An arginine on one strand of a long-chain-fatty-acid--CoA ligase from Mycobacteriaceae stood out in the site where this nanobody was modelled, with much of the CDR3 loop gathered around it. The structures and binding effects described here were all calculated, and none was measured.

The target, which may be a single domain of the enzyme: MARHYLYTDRRLVSVRPEVAWTVLTDHDRMAEWMPARKVVLEVPGGPDRHGVGAIRAIHSFGTIIRERITTFDAPTTLRYELVSGLPFRDYAGQITVEPQAGGSRISTEISFRTIVPGTQLLVAIAIRVTSARAARAANRRAC

The starting nanobody: DVQLQASGGGSVQAGGSLRLSCVASQNISKFIFMGWYRQVPGSQRERVALINRGGGSDAGSVEGRFTISRDNAKNSIYLQMNNLKPEDSAVYYCRADSKDTYWGQGTQVTVSS

The predicted pose of the binder on its target:
Amino acid sequence: MARHYLYTDRRLVSVRPEVAWTVLTDHDRMAEWMPARKVVLEVPGGPDRHGVGAIRAIHSFGTIIRERITTFDAPTTLRYELVSGLPFRDYAGQITVEPQAGGSRISTEISFRTIVPGTQLLVAIAIRVTSARAARAANRRAC
Amino acid sequence: DVQLQASGGGSVQAGGSLRLSCVASQNISKFIFMGWYRQVPGSQRERVALINRGGGSDAGSVEGRFTISRDNAKNSIYLQMNNLKPEDSAVYYCRADSKDTYWGQGTQVTVSS
């Protein structure tokens, strides 16, 4: 059953958008907050190493999740799509960083179709966990 | 290039309803996300509702009063706005996302008490 899902998350952080952006887009250091064994930038983007065309490999529990960066509009919008490693189709995410009184607002949206029913719950949990950890990492960079 | 034409705004009394429409110049199935945003002068745009290709949607920030929908045959998305409050007064913009972000011109909604 190929159902479509849309999950969203919104976090407030106490740092400027440029600082939050750096934490979210430094794929080489993503394992510092992402719950993964390691994250490897297998293909660098251009002109920014972390930008469009980059492929990040997230070595997770029993799989390697590969994602391609499709939009890199610093310091505001990052979009990515799934290449491999999860049983989903048309998996795309976007992260938007916006100024907010006292810091920044980080919004995450993930759209996908399931191949295996029930697996959408993994994404529902993952969006909350990864967004919370990203926000904590950004706040550790407080100015 | 992609053009988005938003319409359906206007003036209503509190408690009333409006239906906003956004027509795209291209097939909307190509966009990963489409949505409605609103802006009060002096503030940043805030997301009101979001919809994906398959009709999955999120409009949680407006207490279930607004519903986003899509019609692929008409290349359109809609925002049904019920039980309107003066706080909902703003310019409403539609947005479409693919590799790039596209914005409509906006349509004014004014809710009087």

Numbering runs sequentially along each chain, without an antibody scheme. The arginine was target R79, which formed a salt bridge with binder D97 and hydrogen bonds with binder T101 and the backbone of S98. Nearby, the binder's F33 and L50 lay against the target's strands, while its N52 and D58 supplied hydrogen bonds. From the framework, binder R47 paired with target E109 and binder Q44 reached the backbone of target P99. A script chose the changes, making each variant from the best design so far, here called the working design.

The first variant was F33W, in CDR1, where the phenylalanine rested on target L6, Q94, E109 and S111. The predicted verdict was a badly impaired binder. The variant could not be placed on the target with confidence, so it offered no reliable new contacts. Tryptophan is aromatic too, but its larger ring system may have been hard to accommodate between the two proteins.

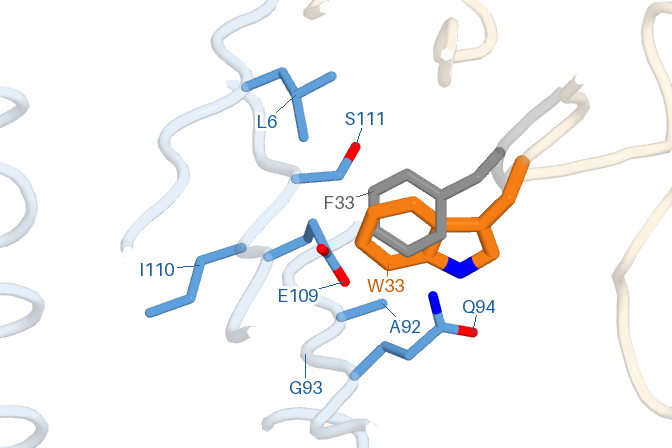
F33W beside target L6, Q94, E109 and S111, with the old side chain in gray, the new one in orange and target residues in blue. The close-ups each come from a single predicted structure, whose polar contacts are dashed; only those that persist from model to model count as bonds in the text.

Next came N52R/D58S, both in CDR2. N52 had hydrogen-bonded to target S111 and the backbone of Y5, while D58 lay against target T8 and hydrogen-bonded to it. Set against the working design, this variant was predicted to bind far more weakly, and its position on the target was uncertain. A long, charged arginine might not fit where asparagine did, and serine might fall short of T8, but the pair did not separate these possibilities.

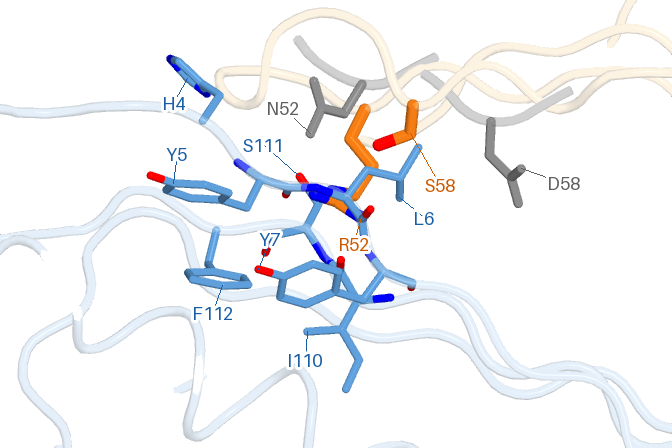
N52R/D58S laid onto the earlier design's pose, near target H4, Y5, L6 and S111.

N52V changed only the asparagine that linked the binder to target Y5 and S111. The modelled interaction lost a great deal of strength, and no dependable binding geometry emerged. Valine is close to asparagine in size, but its branched hydrocarbon side chain cannot form hydrogen bonds, which suggested that this spot needed a polar group.

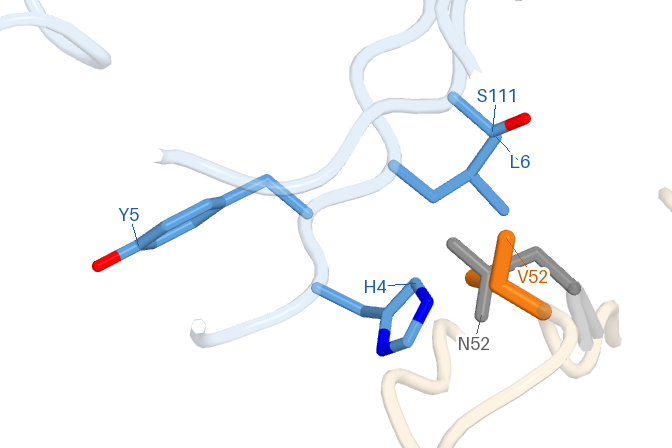
N52V with target H4, Y5, L6 and S111.

N52S put a small hydroxyl side chain in place of the same amide, again facing target Y5 and S111. This time the binder ended up with worse predicted binding, though the drop was smaller than with valine. Serine kept the hydrogen bond to S111 and lost the one to the Y5 backbone. It probably supplied the right polarity with too little reach to serve both partners.

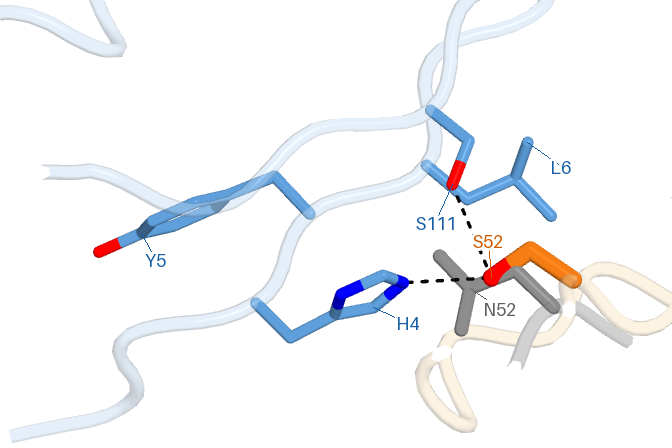
N52S with target H4, Y5, L6 and S111.

F33L returned to the ring lying on target L6, Q94, E109 and S111. With leucine there, the design ranked far below the working design as a predicted binder and had no trustworthy placement. Leucine is hydrophobic but lacks a broad, flat face. Since both a larger and a smaller side chain had fared poorly, phenylalanine's particular shape seemed to matter.

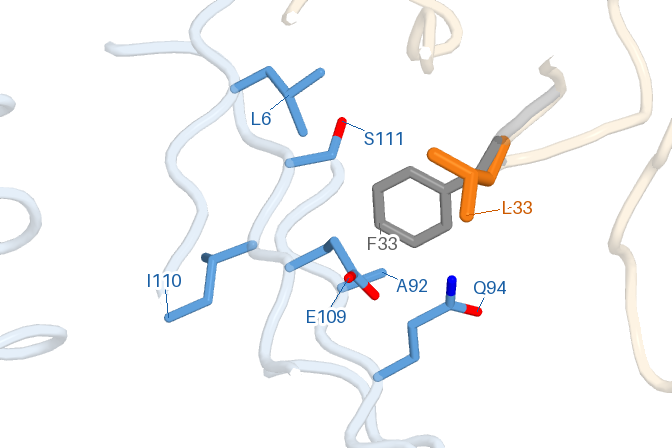
F33L laid onto the earlier design's pose, among target L6, A92, Q94, E109 and S111.

G54E added an acidic side chain to a CDR2 glycine that only grazed target H4. The computed verdict was a severely impaired binder, with no clear way of sitting on the target. Losing so faint a contact would not explain that. Glycine can adopt backbone angles that other residues find costly, so the loop may have depended on it, or the added bulk and charge may have been unwelcome.

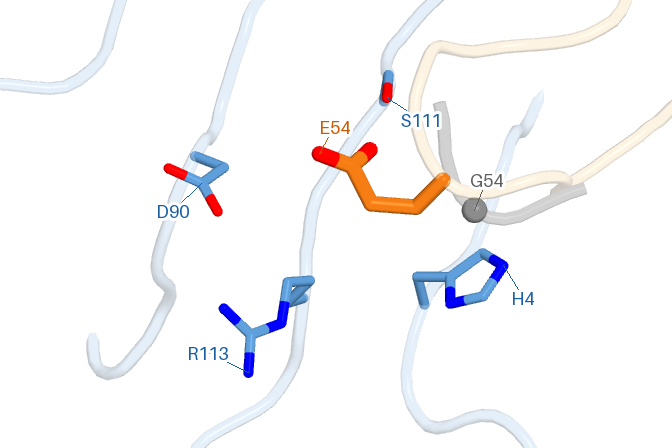
G54E near target H4, D90, S111 and R113.

S57T/S98N altered two loops at once. In CDR2, S57 just brushed target L6, and in CDR3, S98 hydrogen-bonded to target R79 through its backbone. Compared with the working design, the variant was predicted to bind more tightly, and both changes were carried forward. T57 still only brushed L6, and N98 kept the backbone bond. The contacts therefore did not explain the gain, and neither change could be credited alone.

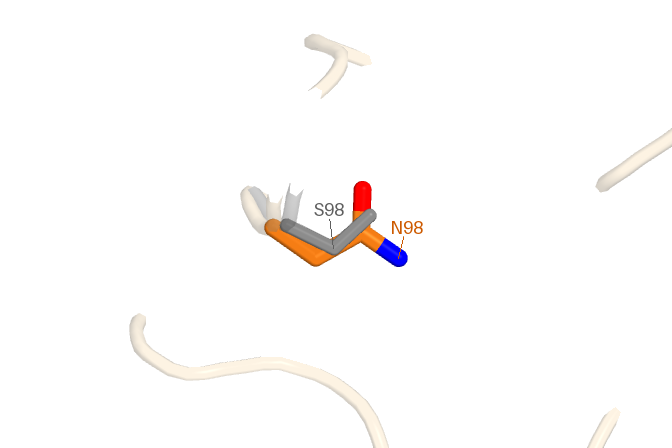
The S98N change, with no target residue close enough to be drawn.

D97S replaced the CDR3 aspartate that lay against target R79 and Q94 and formed the salt bridge with R79. The interaction lost much of its predicted strength. S97 hydrogen-bonded to Q94, and binder R47 settled against target T8, but the salt bridge was gone. A neutral hydroxyl was probably a poor substitute for a negative charge here, especially with the binder's own positive R95 close to R79.

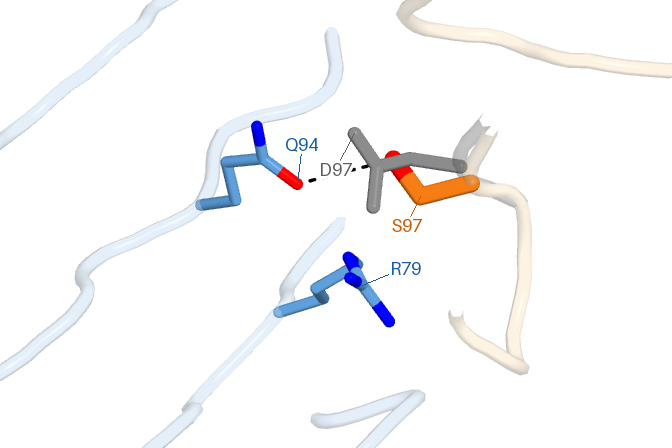
D97S with target R79 and Q94.

I51N swapped a hydrophobic CDR2 residue, in only marginal contact with target L6, for a polar one. The binder ended up far worse in the prediction, and its placement was unreliable. That faint contact gave little explanation. In nanobodies this isoleucine usually packs into the domain itself, so asparagine may have unsettled the support beneath the loop.

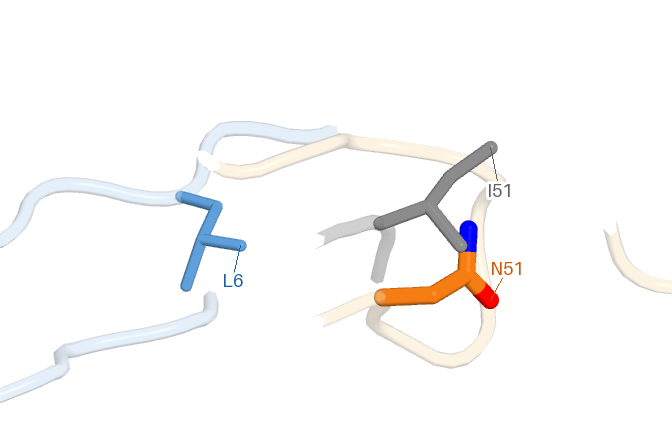
I51N with target L6.

T101F put an aromatic ring where the CDR3 threonine had hydrogen-bonded to target R79. As a predicted binder, the variant ranked far below the working design, and no convincing complex was found. Aromatic rings can stack against arginine, but this change removed a hydrogen-bonding hydroxyl and added considerable bulk to a polar patch. Either could have disturbed the arrangement around R79.

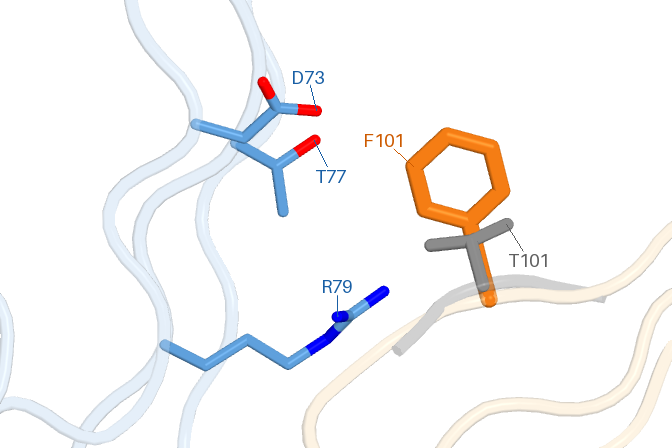
T101F laid onto the earlier design's pose, near target D73, T77 and R79.

D58Y enlarged the CDR2 aspartate, which in the working design rested against target T8. The modelled verdict was a greatly impaired binder whose orientation remained in doubt. Tyrosine may have been too big for the space by T8. The lost negative charge was another candidate, since the earlier variant containing D58S had also lacked it.

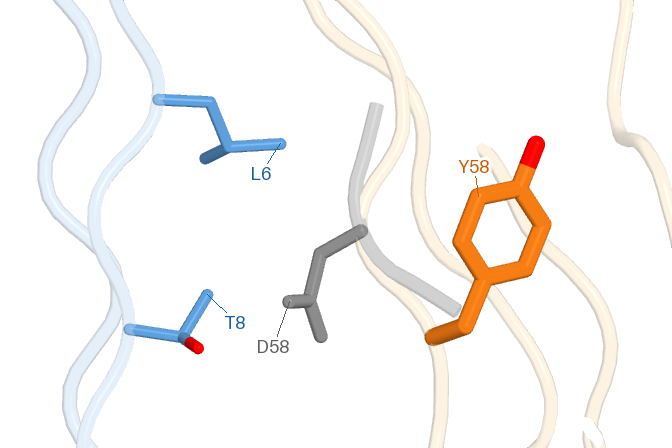
D58Y laid onto the earlier design's pose, beside target L6 and T8.

L50W/N52Y brought two large aromatics into CDR2. L50 had lain on target L6 and E109, while N52 by now pressed against L6 and S111 as well as hydrogen-bonding to S111 and the Y5 backbone. Against the working design, the variant was expected to bind far more weakly, and it could not be positioned reliably. Crowding was plausible, as was the loss of the asparagine's bonds. Because every replacement of N52 had gone poorly, the result said little about L50W itself.

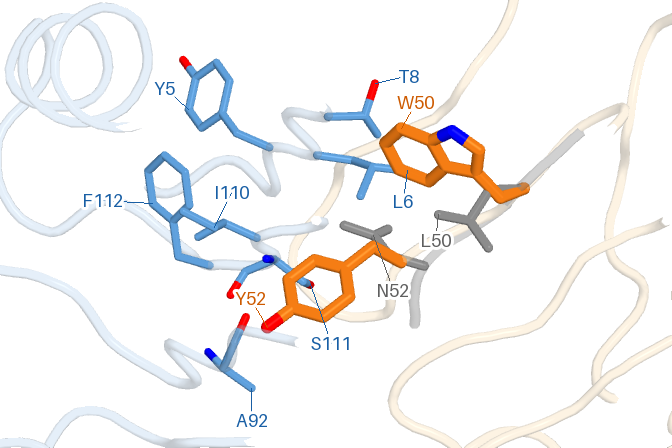
L50W/N52Y laid onto the earlier design's pose, near target Y5, L6, T8 and S111.

R53N shortened and neutralized a CDR2 arginine that had no consistent contact with the target. The computed interaction gained strength, and the change joined the working design. N53 made only glancing contact with target H4, while binder R47 came to rest on target T8. These small differences did not clearly account for the result. Removing a flexible, positive side chain with no partner may have helped the loop settle.

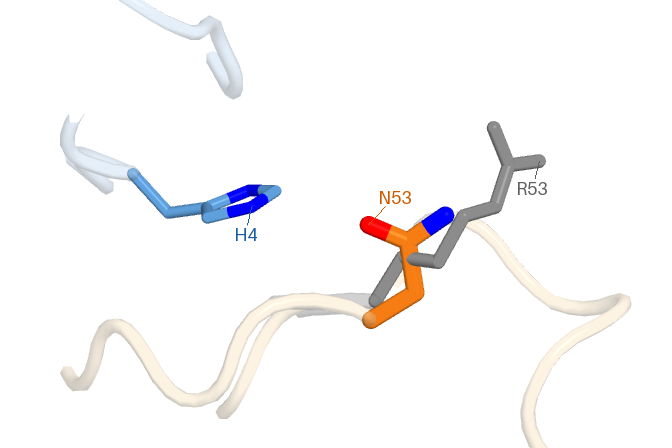
R53N with target H4.

G56A added a methyl group to a CDR2 glycine that only skimmed target H4 and L6. The binder ended up with better predicted binding, and this change was kept as well. A56 sat against target H4 and Y5, and farther away binder Q44 gained a hydrogen bond to target R105. The methyl probably filled a small gap against the strand, and it may also have made a glycine-rich loop less floppy.

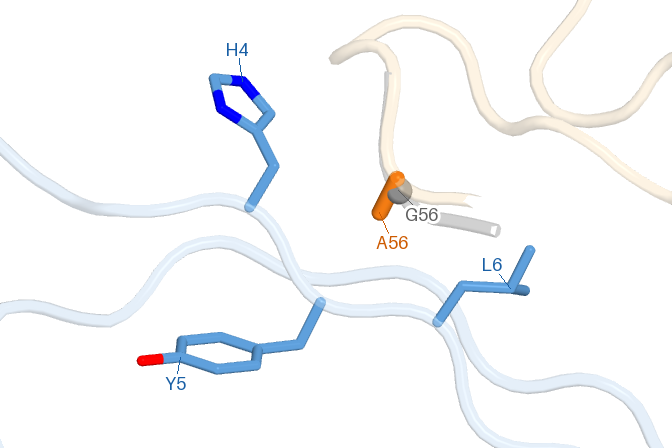
G56A with target H4, Y5 and L6.

F33W/T57S tried tryptophan in this newer background and restored the original serine at 57. F33 had been lying on target L6, Q94, E109, I110 and S111, with T57 just brushing L6. The variant ranked far below the working design as a predicted binder. W33 kept the old contacts and extended to target A92 and G93, S57 still brushed L6, and binder D97 gained packing against target R79. However, binder Q44 lost its packing on target Q100 and its bond to R105, and binder N52 no longer pressed on target L6. The bigger ring may have shifted the nanobody, touching more locally at a cost elsewhere. Its earlier showing made F33W the likelier cause, although T57S could have contributed.

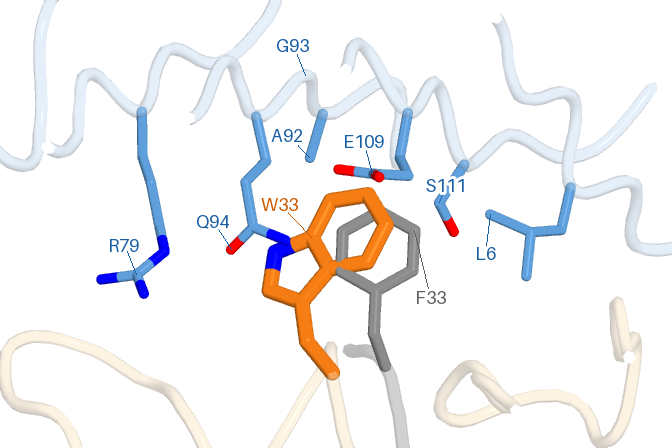
F33W with target L6, A92, G93, Q94, E109 and S111.

The best design overall carried R53N/G56A/S57T/S98N. It was predicted to bind far better than the starting nanobody, and its interface was modelled with confidence.

Its sequence: DVQLQASGGGSVQAGGSLRLSCVASQNISKFIFMGWYRQVPGSQRERVALINNGGATDAGSVEGRFTISRDNAKNSIYLQMNNLKPEDSAVYYCRADNKDTYWGQGTQVTVSS

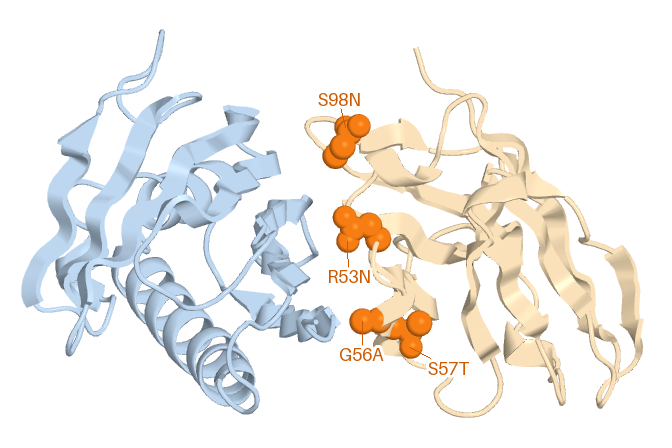
The whole final complex, with the target in pale blue, the binder in pale orange and the side chains that differ from the start as orange spheres.

For this target, the predictions favor a closely fitted patch on the strands, flanked by polar contacts. The surface around target L6, Q94, E109 and S111 suits phenylalanine at binder position 33, with leucine retained at 50. Target S111 and the Y5 backbone are best served by asparagine at binder 52, and target T8 by aspartate at 58. Around target R79, the preferred binder residues are a negative aspartate at 97 and a small hydrogen-bonding threonine at 101, helped by the CDR3 backbone. Framework R47 and Q44 also contact the target, although neither was varied.

The room for predicted improvement lay at the edges of the binder's interface: a small alanine at 56 against target H4 and Y5, a neutral asparagine in place of the unpartnered arginine at 53, and T57 with N98 as a pair. The predictions argue against resizing F33, replacing N52, removing the charge of D97, or putting large aromatics at 58 or 101. They also favor keeping binder I51 and G54, which hardly touch the target but may hold CDR2 in shape.